The target is a cyanovirin-N domain-containing protein from Aspergillus, and the sequence used here may be a single domain of it.

Target sequence: MSFQDSACNIYLDSDPGDTDRKTSLSATCNNDQGTGMTSQLKLDEALGNQDGRFSWDGQNFSNTARNVRLGMEQREPVLHAELKNESGEYTGSDTQLGEHVGNVDGQLRWNS

The site on the target combines strand residues (T28 to N30, G34 to G36 and M72) with loop residues (Q4 to I10, Q33 and R75). The binder is a 63-residue minibinder that faces this surface mainly with its second and third helices.

Starting binder sequence: MTEEELYNLAYAYTKRMFEEEGIEDSNEIKSSFWELVKEEYPEVDFKTMNSTFWKAYDDYLAQ

A model of the two together, with the target as the first chain:
């Protein structure tokens, strides 16, 4: 189940003076009591770059990414970036977050 | 505030965002709608706002 259905204020936290190239997903999700809880999930824990494309079996995609952004296509949260391929060129890549991220009692979590 | 009143408010808000502001992003619309609801109708909880908003948003898009 996509986390976006129970969330507001969905954004990427990728710029705030972090010397490690990291991208976190931030959202306010309802918990089991119906209260909004703000939480973050480090996307670099599960997302990598394989030859210029997002790889969910990887990690640290941010190290070889630029123009990382989040798009909401109606209700679908899609991560966009330009990723460096094996030739050293940046190519555009997209991945859907909704199948990999869920809301568990107000906390963003990886779906198994 | 009744669930029907919340629905009507969400529908009118969605319609205004699409037609007057040119804003169609559901995350942006729902987030600003919640700010309005928090301020004006503090008895409405976040979960009720979420579910009611989606009903209204989807109905607006389906017409």
């Amino acid at each position: 189940m996509s986390f976006q259905d129970s969330a507001c204020n969905i954004y990427l936290d990728s710029d705030p003076g972090d010397t490690d190239r990291k991208t976190s997903l931030s959202a306010t999700c309802n918990n089991d009591q119906g209260t909004g809880m703000t939480s973050q999930l480090k996307l670099d824990e599960a997302l990598g770059n394989q030859d210029g494309r997002f790889s969910w079996d990887g990690q640290n995609f941010s190290n070889t990414a630029r123009n990382v952004r989040l798009g909401m296509e109606q209700r679908e949260p899609v991560l966009h970036a330009e990723l460096k391929n094996e030739s050293g060129e940046y190519t555009g890549s997209d991945t859907q977050l909704g199948e990999h991220v869920g809301n568990v009692d107000g906390q963003l979590r990886w779906n198994s | 505030m009744t669930e029907e009143e919340l629905y009507n408010l969400a529908y009118a808000y969605t319609k205004r965002m699409f037609e007057e502001e040119g804003i169609e992003d559901s995350n942006e619309i729902k987030s600003s709608f919640w700010e309005l609801v928090k301020e004006e109708y503090p008895e409405v909880d976040f979960k009720t706002m979420n579910s009611t908003f989606w009903k209204a948003y989807d109905d607006y898009l389906a017409q």

Every complex here is a model, and every binding outcome is a prediction drawn from those models, not a measurement. Each candidate is built from and compared with the template, the best design so far. Mutations always refer to the binder.

## Candidate 1: K47V

K47, in helix 3, lies against target N30 and G34 and forms a backbone-to-backbone hydrogen bond with G34. K47V is a poorer predicted binder, and the template stays. The model cannot place the variant reliably. Valine branches at its beta carbon, close to the main chain, which may disturb the helix where it meets G34.

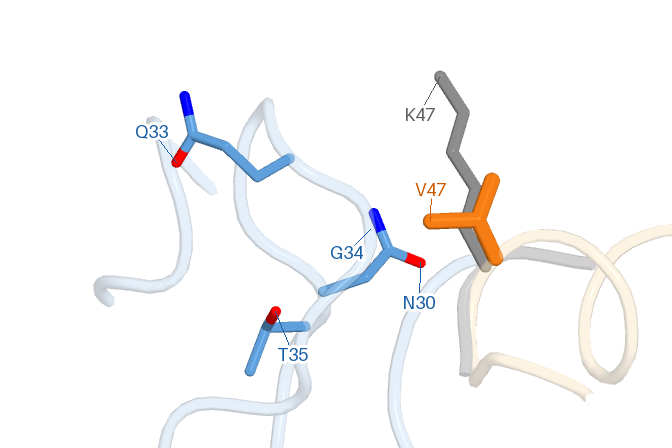
K47V overlaid on the template's pose near target N30, Q33, G34 and T35, with the old side chain gray, the new one orange and target residues blue. Throughout, dashed lines are the polar contacts of just the one model drawn; the text goes by what most predictions agree on, which may be fewer bonds.

## Candidate 2: K47I/W54F

K47 changes again, along with helix 3 residue W54, which rests on target D5 and R75 and hydrogen-bonds to the D5 backbone. The calculation disfavors the pair, and it is dropped. Again no dependable pose emerges. Isoleucine is beta-branched like valine, and phenylalanine lacks tryptophan's hydrogen-bond donor, so either could be responsible.

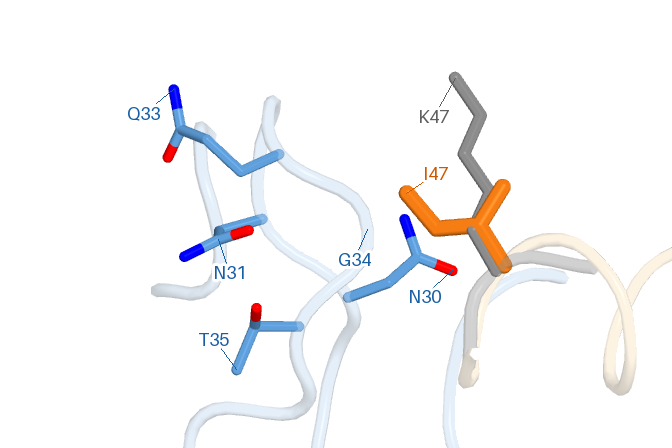
K47I overlaid on the template's pose near target N30, N31 and Q33 to T35.

## Candidate 3: W54K

Lysine replaces the tryptophan that spans target D5 and R75. Predicted affinity increases, and W54K enters the template. K54 still lies against D5 but gives up the hydrogen bond and the packing on R75, while binder S26 loses its bond to the target Q74 backbone. These losses do not explain the gain. A positive charge may suit the acidic D5, although no salt bridge appears.

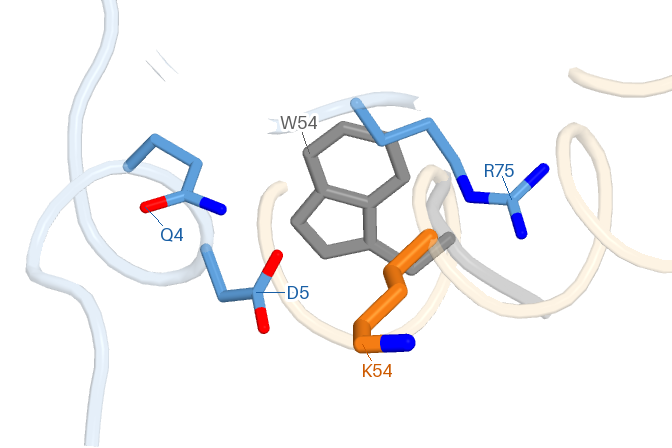
W54K beside target Q4, D5 and R75.

## Candidate 4: Y57F

Y57, in helix 3, leans on target R75, and Y57F removes its hydroxyl. Predicted affinity is about the same, so the template keeps tyrosine. F57 meets R75 too, suggesting that the ring makes this contact and the hydroxyl adds little.

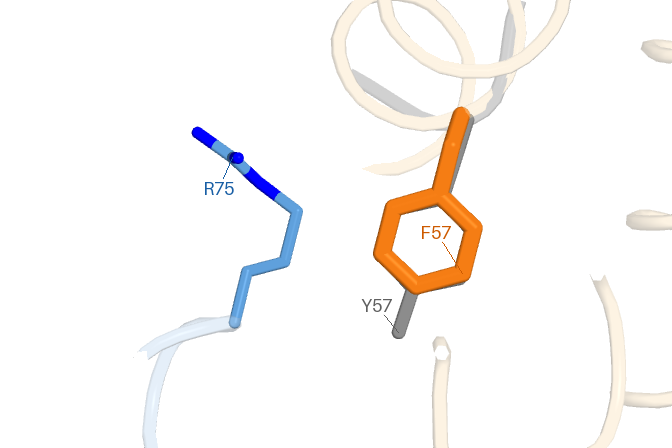
Y57F beside target R75.

## Candidate 5: S26D

S26, in helix 2, only grazes target M72 and R75 in the current template. S26D is expected to reduce affinity and is not adopted. Aspartate might seem a natural partner for the arginine, but the variant's placement is too uncertain to show a pairing or explain the decline.

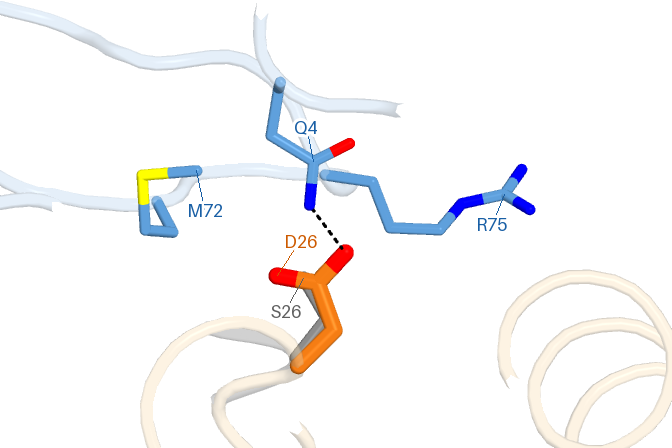
S26D near target Q4, M72 and R75.

## Candidate 6: S31R

S31, in helix 2, hydrogen-bonds to both the backbone and the side chain of target N9. S31R is strongly disfavored by the calculation and is discarded. The model finds no convincing arrangement of the complex. Arginine is probably too large for a spot where serine sits so close to the target's main chain.

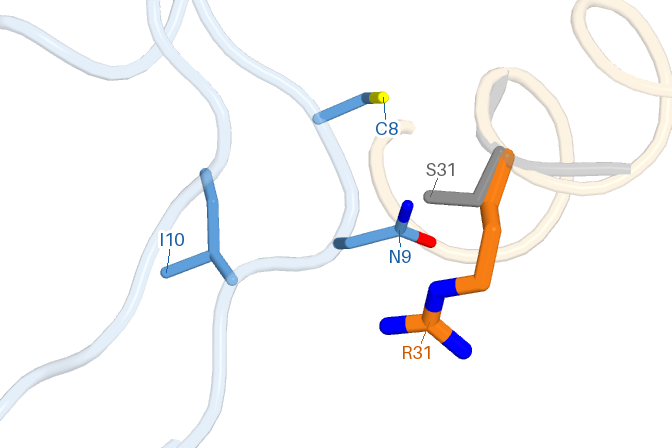
S31R overlaid on the template's pose near target C8, N9 and I10.

## Candidate 7: S26D/N50L

The change at S26, on the fringe of target M72 and R75, returns with one in helix 3. There N50 touches target S6 and hydrogen-bonds to the S6 backbone and to target N30. This candidate is a better predicted binder, and both mutations join the template.

D26 now lies against R75 and forms a salt bridge with it. L50 trades hydrogen bonds for packing on S6 and N30, while binder K47 loses contact with N30. Since S26D alone was disfavored, leucine may supply the gain or steady a pose in which the salt bridge can form. N50L is not tested alone, so this remains an inference.

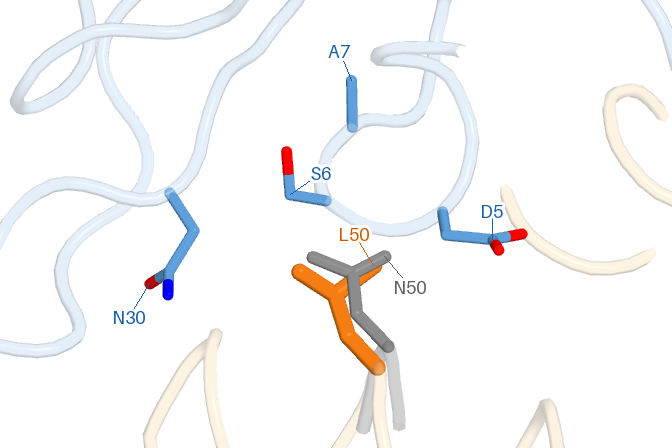
N50L among target D5, S6, A7 and N30.

## Candidate 8: S31T

S31 now rests on target N9 as well as bonding to its backbone and side chain, and S31T adds a methyl group. The mutation is expected to enhance affinity and is carried forward. T31 keeps the packing and the backbone bond, though not the side-chain bond, and binder N27 gains a hydrogen bond to the N9 backbone. Threonine may seat helix 2 more snugly while preserving a short-reaching hydroxyl.

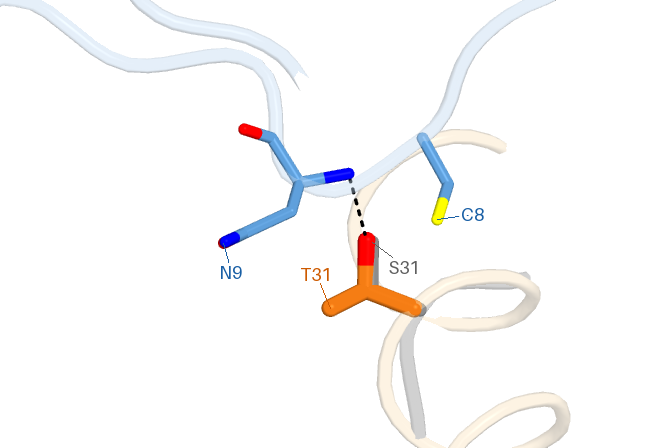
S31T beside target C8 and N9.

## Candidate 9: D58S

D58, in helix 3, forms a salt bridge with target R75. With D58S the calculation shows no clear preference, and the template is unchanged. S58 hydrogen-bonds to R75 instead. Binder D26 loses its salt bridge to that arginine, but binder K54 no longer holds a like charge near it. The lost attraction and relieved repulsion may roughly cancel.

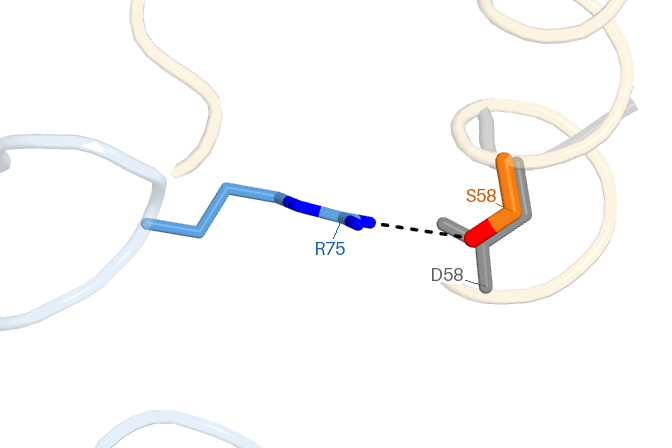
D58S beside target R75.

## Candidate 10: D45E/F46L

D45, in a binder loop, just brushes target Q33 and G34. F46, in helix 3, covers target A7, C8, T28, C29, N30, T35 and G36, and its backbone bonds to that of G34. Predicted affinity decreases, and neither mutation is kept.

E45 remains peripheral. L46 keeps the backbone bond but packs only on N30, T35 and G36. Binder N27 also loses its bond to target N9, and binder L50 its contact with N30. Leucine's smaller coverage is the likelier cause, though the mutations are not separated.

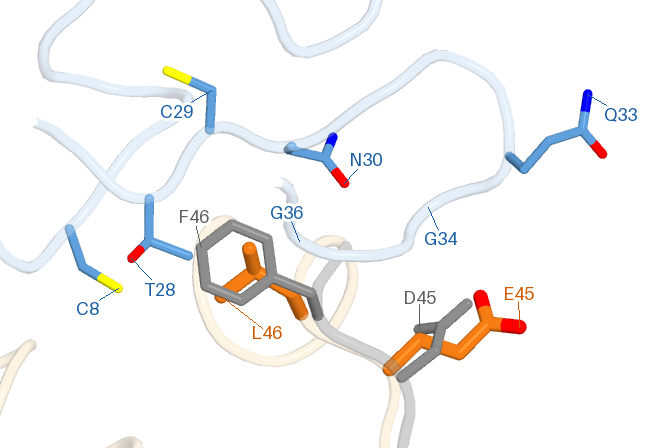
F46L and D45E near target C8, T28 to N30, Q33, G34 and G36.

## Candidate 11: K30V/K47T

K30, in helix 2, runs along target C8 and hydrogen-bonds to the backbones of target Q4 and A7. K47 touches target G34 and shares a backbone bond with it. The double mutant is a much poorer predicted binder and is set aside.

V30 still meets C8 but has no side-chain donor for the loop. T47 bonds to target N30 and loses G34. Binder F46, L50 and Y57 also slip off target A7, N30 and R75, respectively. Both mutations remove bonds to the target's backbone, so either or both may account for the drop.

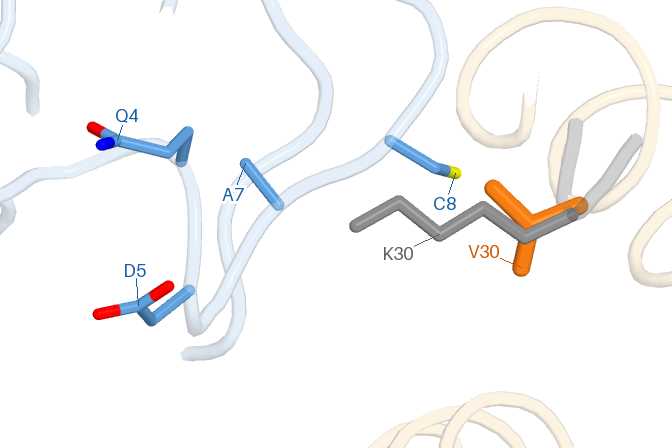
K30V near target Q4, D5, A7 and C8.

## Candidate 12: K30G/L61S

Glycine removes the K30 side chain that reaches target Q4, A7 and C8, while serine replaces L61, a helix 3 residue in faint contact with target R75. Predicted affinity decreases sharply, and the template stands.

G30 hardly reaches C8, and S61 makes no consistent contact. Binder L50 shifts from target N30 to C8, binder K54 picks up the Q4 backbone, and binder F46 loses target A7 and C29. Losing lysine's hydrogen bonds is a plausible cause shared with candidate 11, and glycine may loosen the helix, but L61S could contribute.

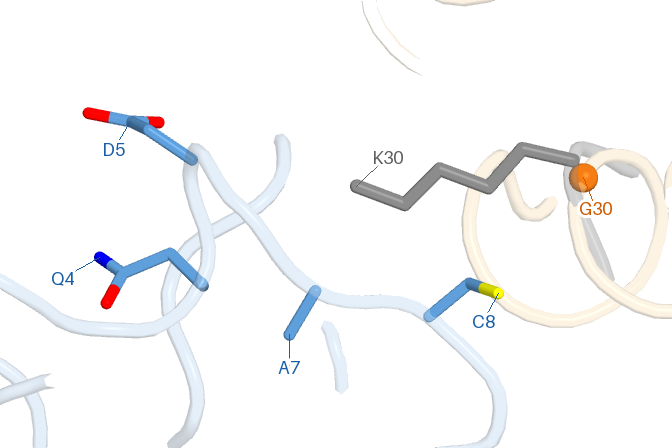
K30G near target Q4, D5, A7 and C8.

## Candidate 13: T31N

T31 sits against target N9 and hydrogen-bonds to its backbone. The calculation strongly disfavors T31N, so threonine stays. N31 reproduces both interactions, but binder N27 loses its bonds to the backbones of target N9 and I10 and its packing on I10. The longer amide side chain may hold helix 2 away from the loop, at its neighbor's expense.

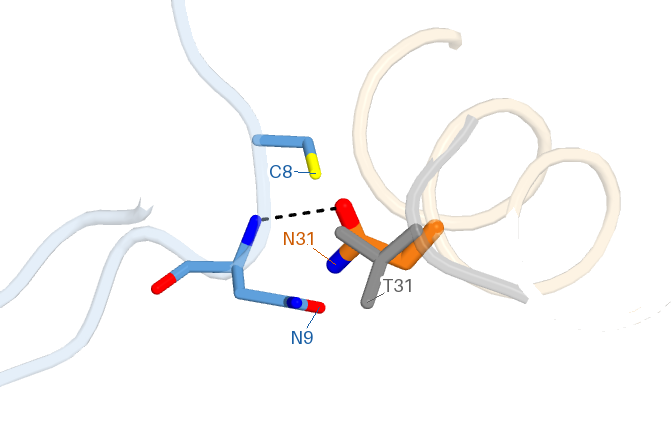
T31N beside target C8 and N9.

## Candidate 14: N27V

N27, in helix 2, bonds to the backbones of target N9 and I10 and nestles against target I10 and M72. N27V is expected to reduce affinity greatly and is not retained. No trustworthy pose results. Despite the hydrophobic neighbors, the position probably needs a polar group, since valine would leave the target's backbone without its partner.

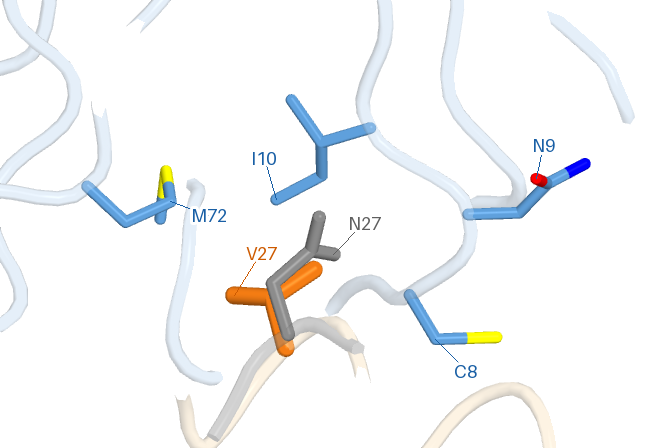
N27V overlaid on the template's pose near target C8, N9, I10 and M72.

## Candidate 15: T31W

Tryptophan replaces the threonine that touches target N9 and bonds to its backbone. This is a far poorer predicted binder, and the template holds. W31 lies on N9 without the hydrogen bond, while binder F46 loses target A7 and binder K54 loses target D5. As with arginine and asparagine, a side chain larger than threonine seems to unseat other parts of the interface.

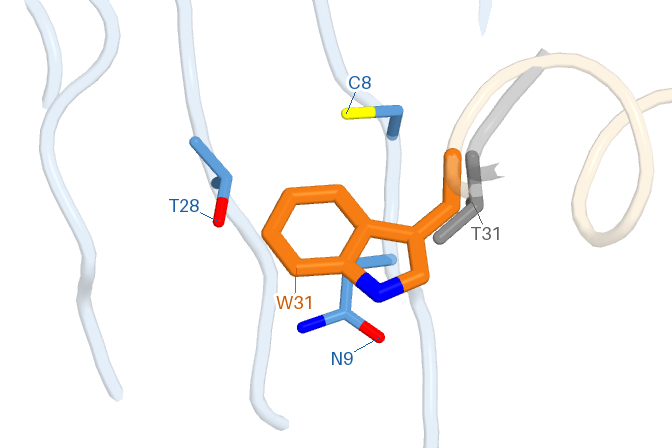
T31W near target C8, N9 and T28.

## Candidate 16: F46N

F46 bridges the target's A7 and C8 and its strands at T28 to N30, T35 and G36. With F46N, predicted affinity falls steeply, and phenylalanine is kept. The complex cannot be modeled with confidence. A small polar amide presumably cannot replace the ring's broad nonpolar face.

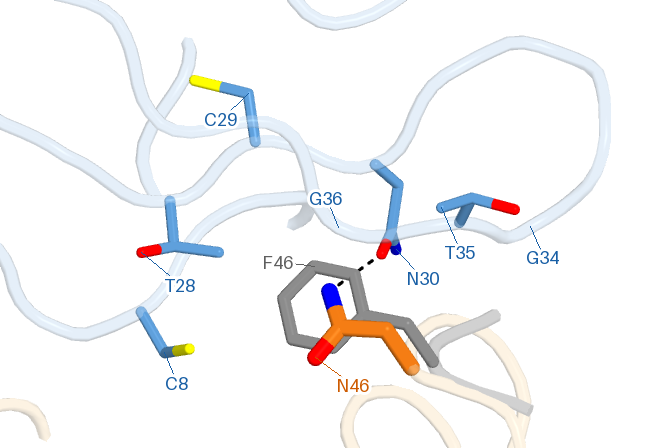
F46N near target C8, T28 to N30 and G34 to G36.

## Candidate 17: F46G

F46G strips the side chain from that same patch of target loop and strands. It is heavily disfavored by the calculation and is not adopted. G46 bonds through its backbone to target N30 and G34, and binder W34 gains contact with target T28, N30 and G36. However, binder D26 loses its salt bridge to target R75, binder K47 its bond to G34, and binder L50 its contact with N30. A neighboring ring apparently cannot make up for the missing one.

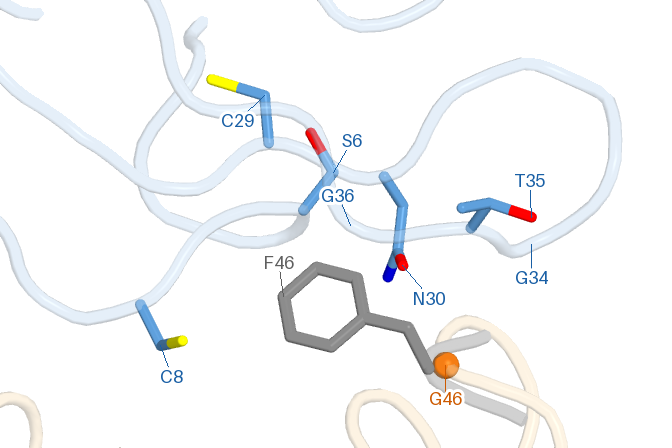
F46G near target S6, C8, C29, N30 and G34 to G36.

## The resulting design

The best design is candidate 8, which carries S26D/S31T/N50L/W54K. It is a far better predicted binder than the starting design, and its interface is modeled with confidence.

Final binder sequence: MTEEELYNLAYAYTKRMFEEEGIEDDNEIKTSFWELVKEEYPEVDFKTMLSTFKKAYDDYLAQ

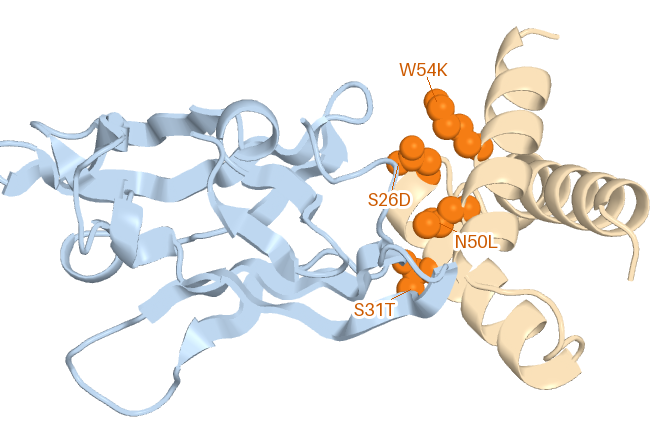
The final complex, with the target pale blue, the binder pale orange and the side chains that differ from the start as orange spheres.

## What this target wants

The predictions favor a broad nonpolar side chain, here phenylalanine, at binder position 46, spanning the target's strands and its A7 and C8. They also favor polar groups on helix 2 that bond to the backbone of the target's Q4 to I10 loop: asparagine at 27, threonine at 31 and probably lysine at 30. Binder W34 adds packing on target C8, and binder D25 on target M72.

On helix 3, lysine is preferred at 47, beside target G34, and ranks above tryptophan at 54, beside target D5. Leucine at 50, against target S6 and N30, is favored together with aspartate at 26, which pairs with target R75. Other positions around R75 look more forgiving, accepting tyrosine or phenylalanine at 57 and aspartate or serine at 58.

The calculations argue against smaller or polar side chains at 46, anything larger than threonine at 31, and removing the hydrogen-bonding groups at 27 or, less certainly, 30. Beta-branched residues at 47 also look unfavorable, although only valine is tested alone, and aspartate at 26 is disfavored without the accompanying leucine.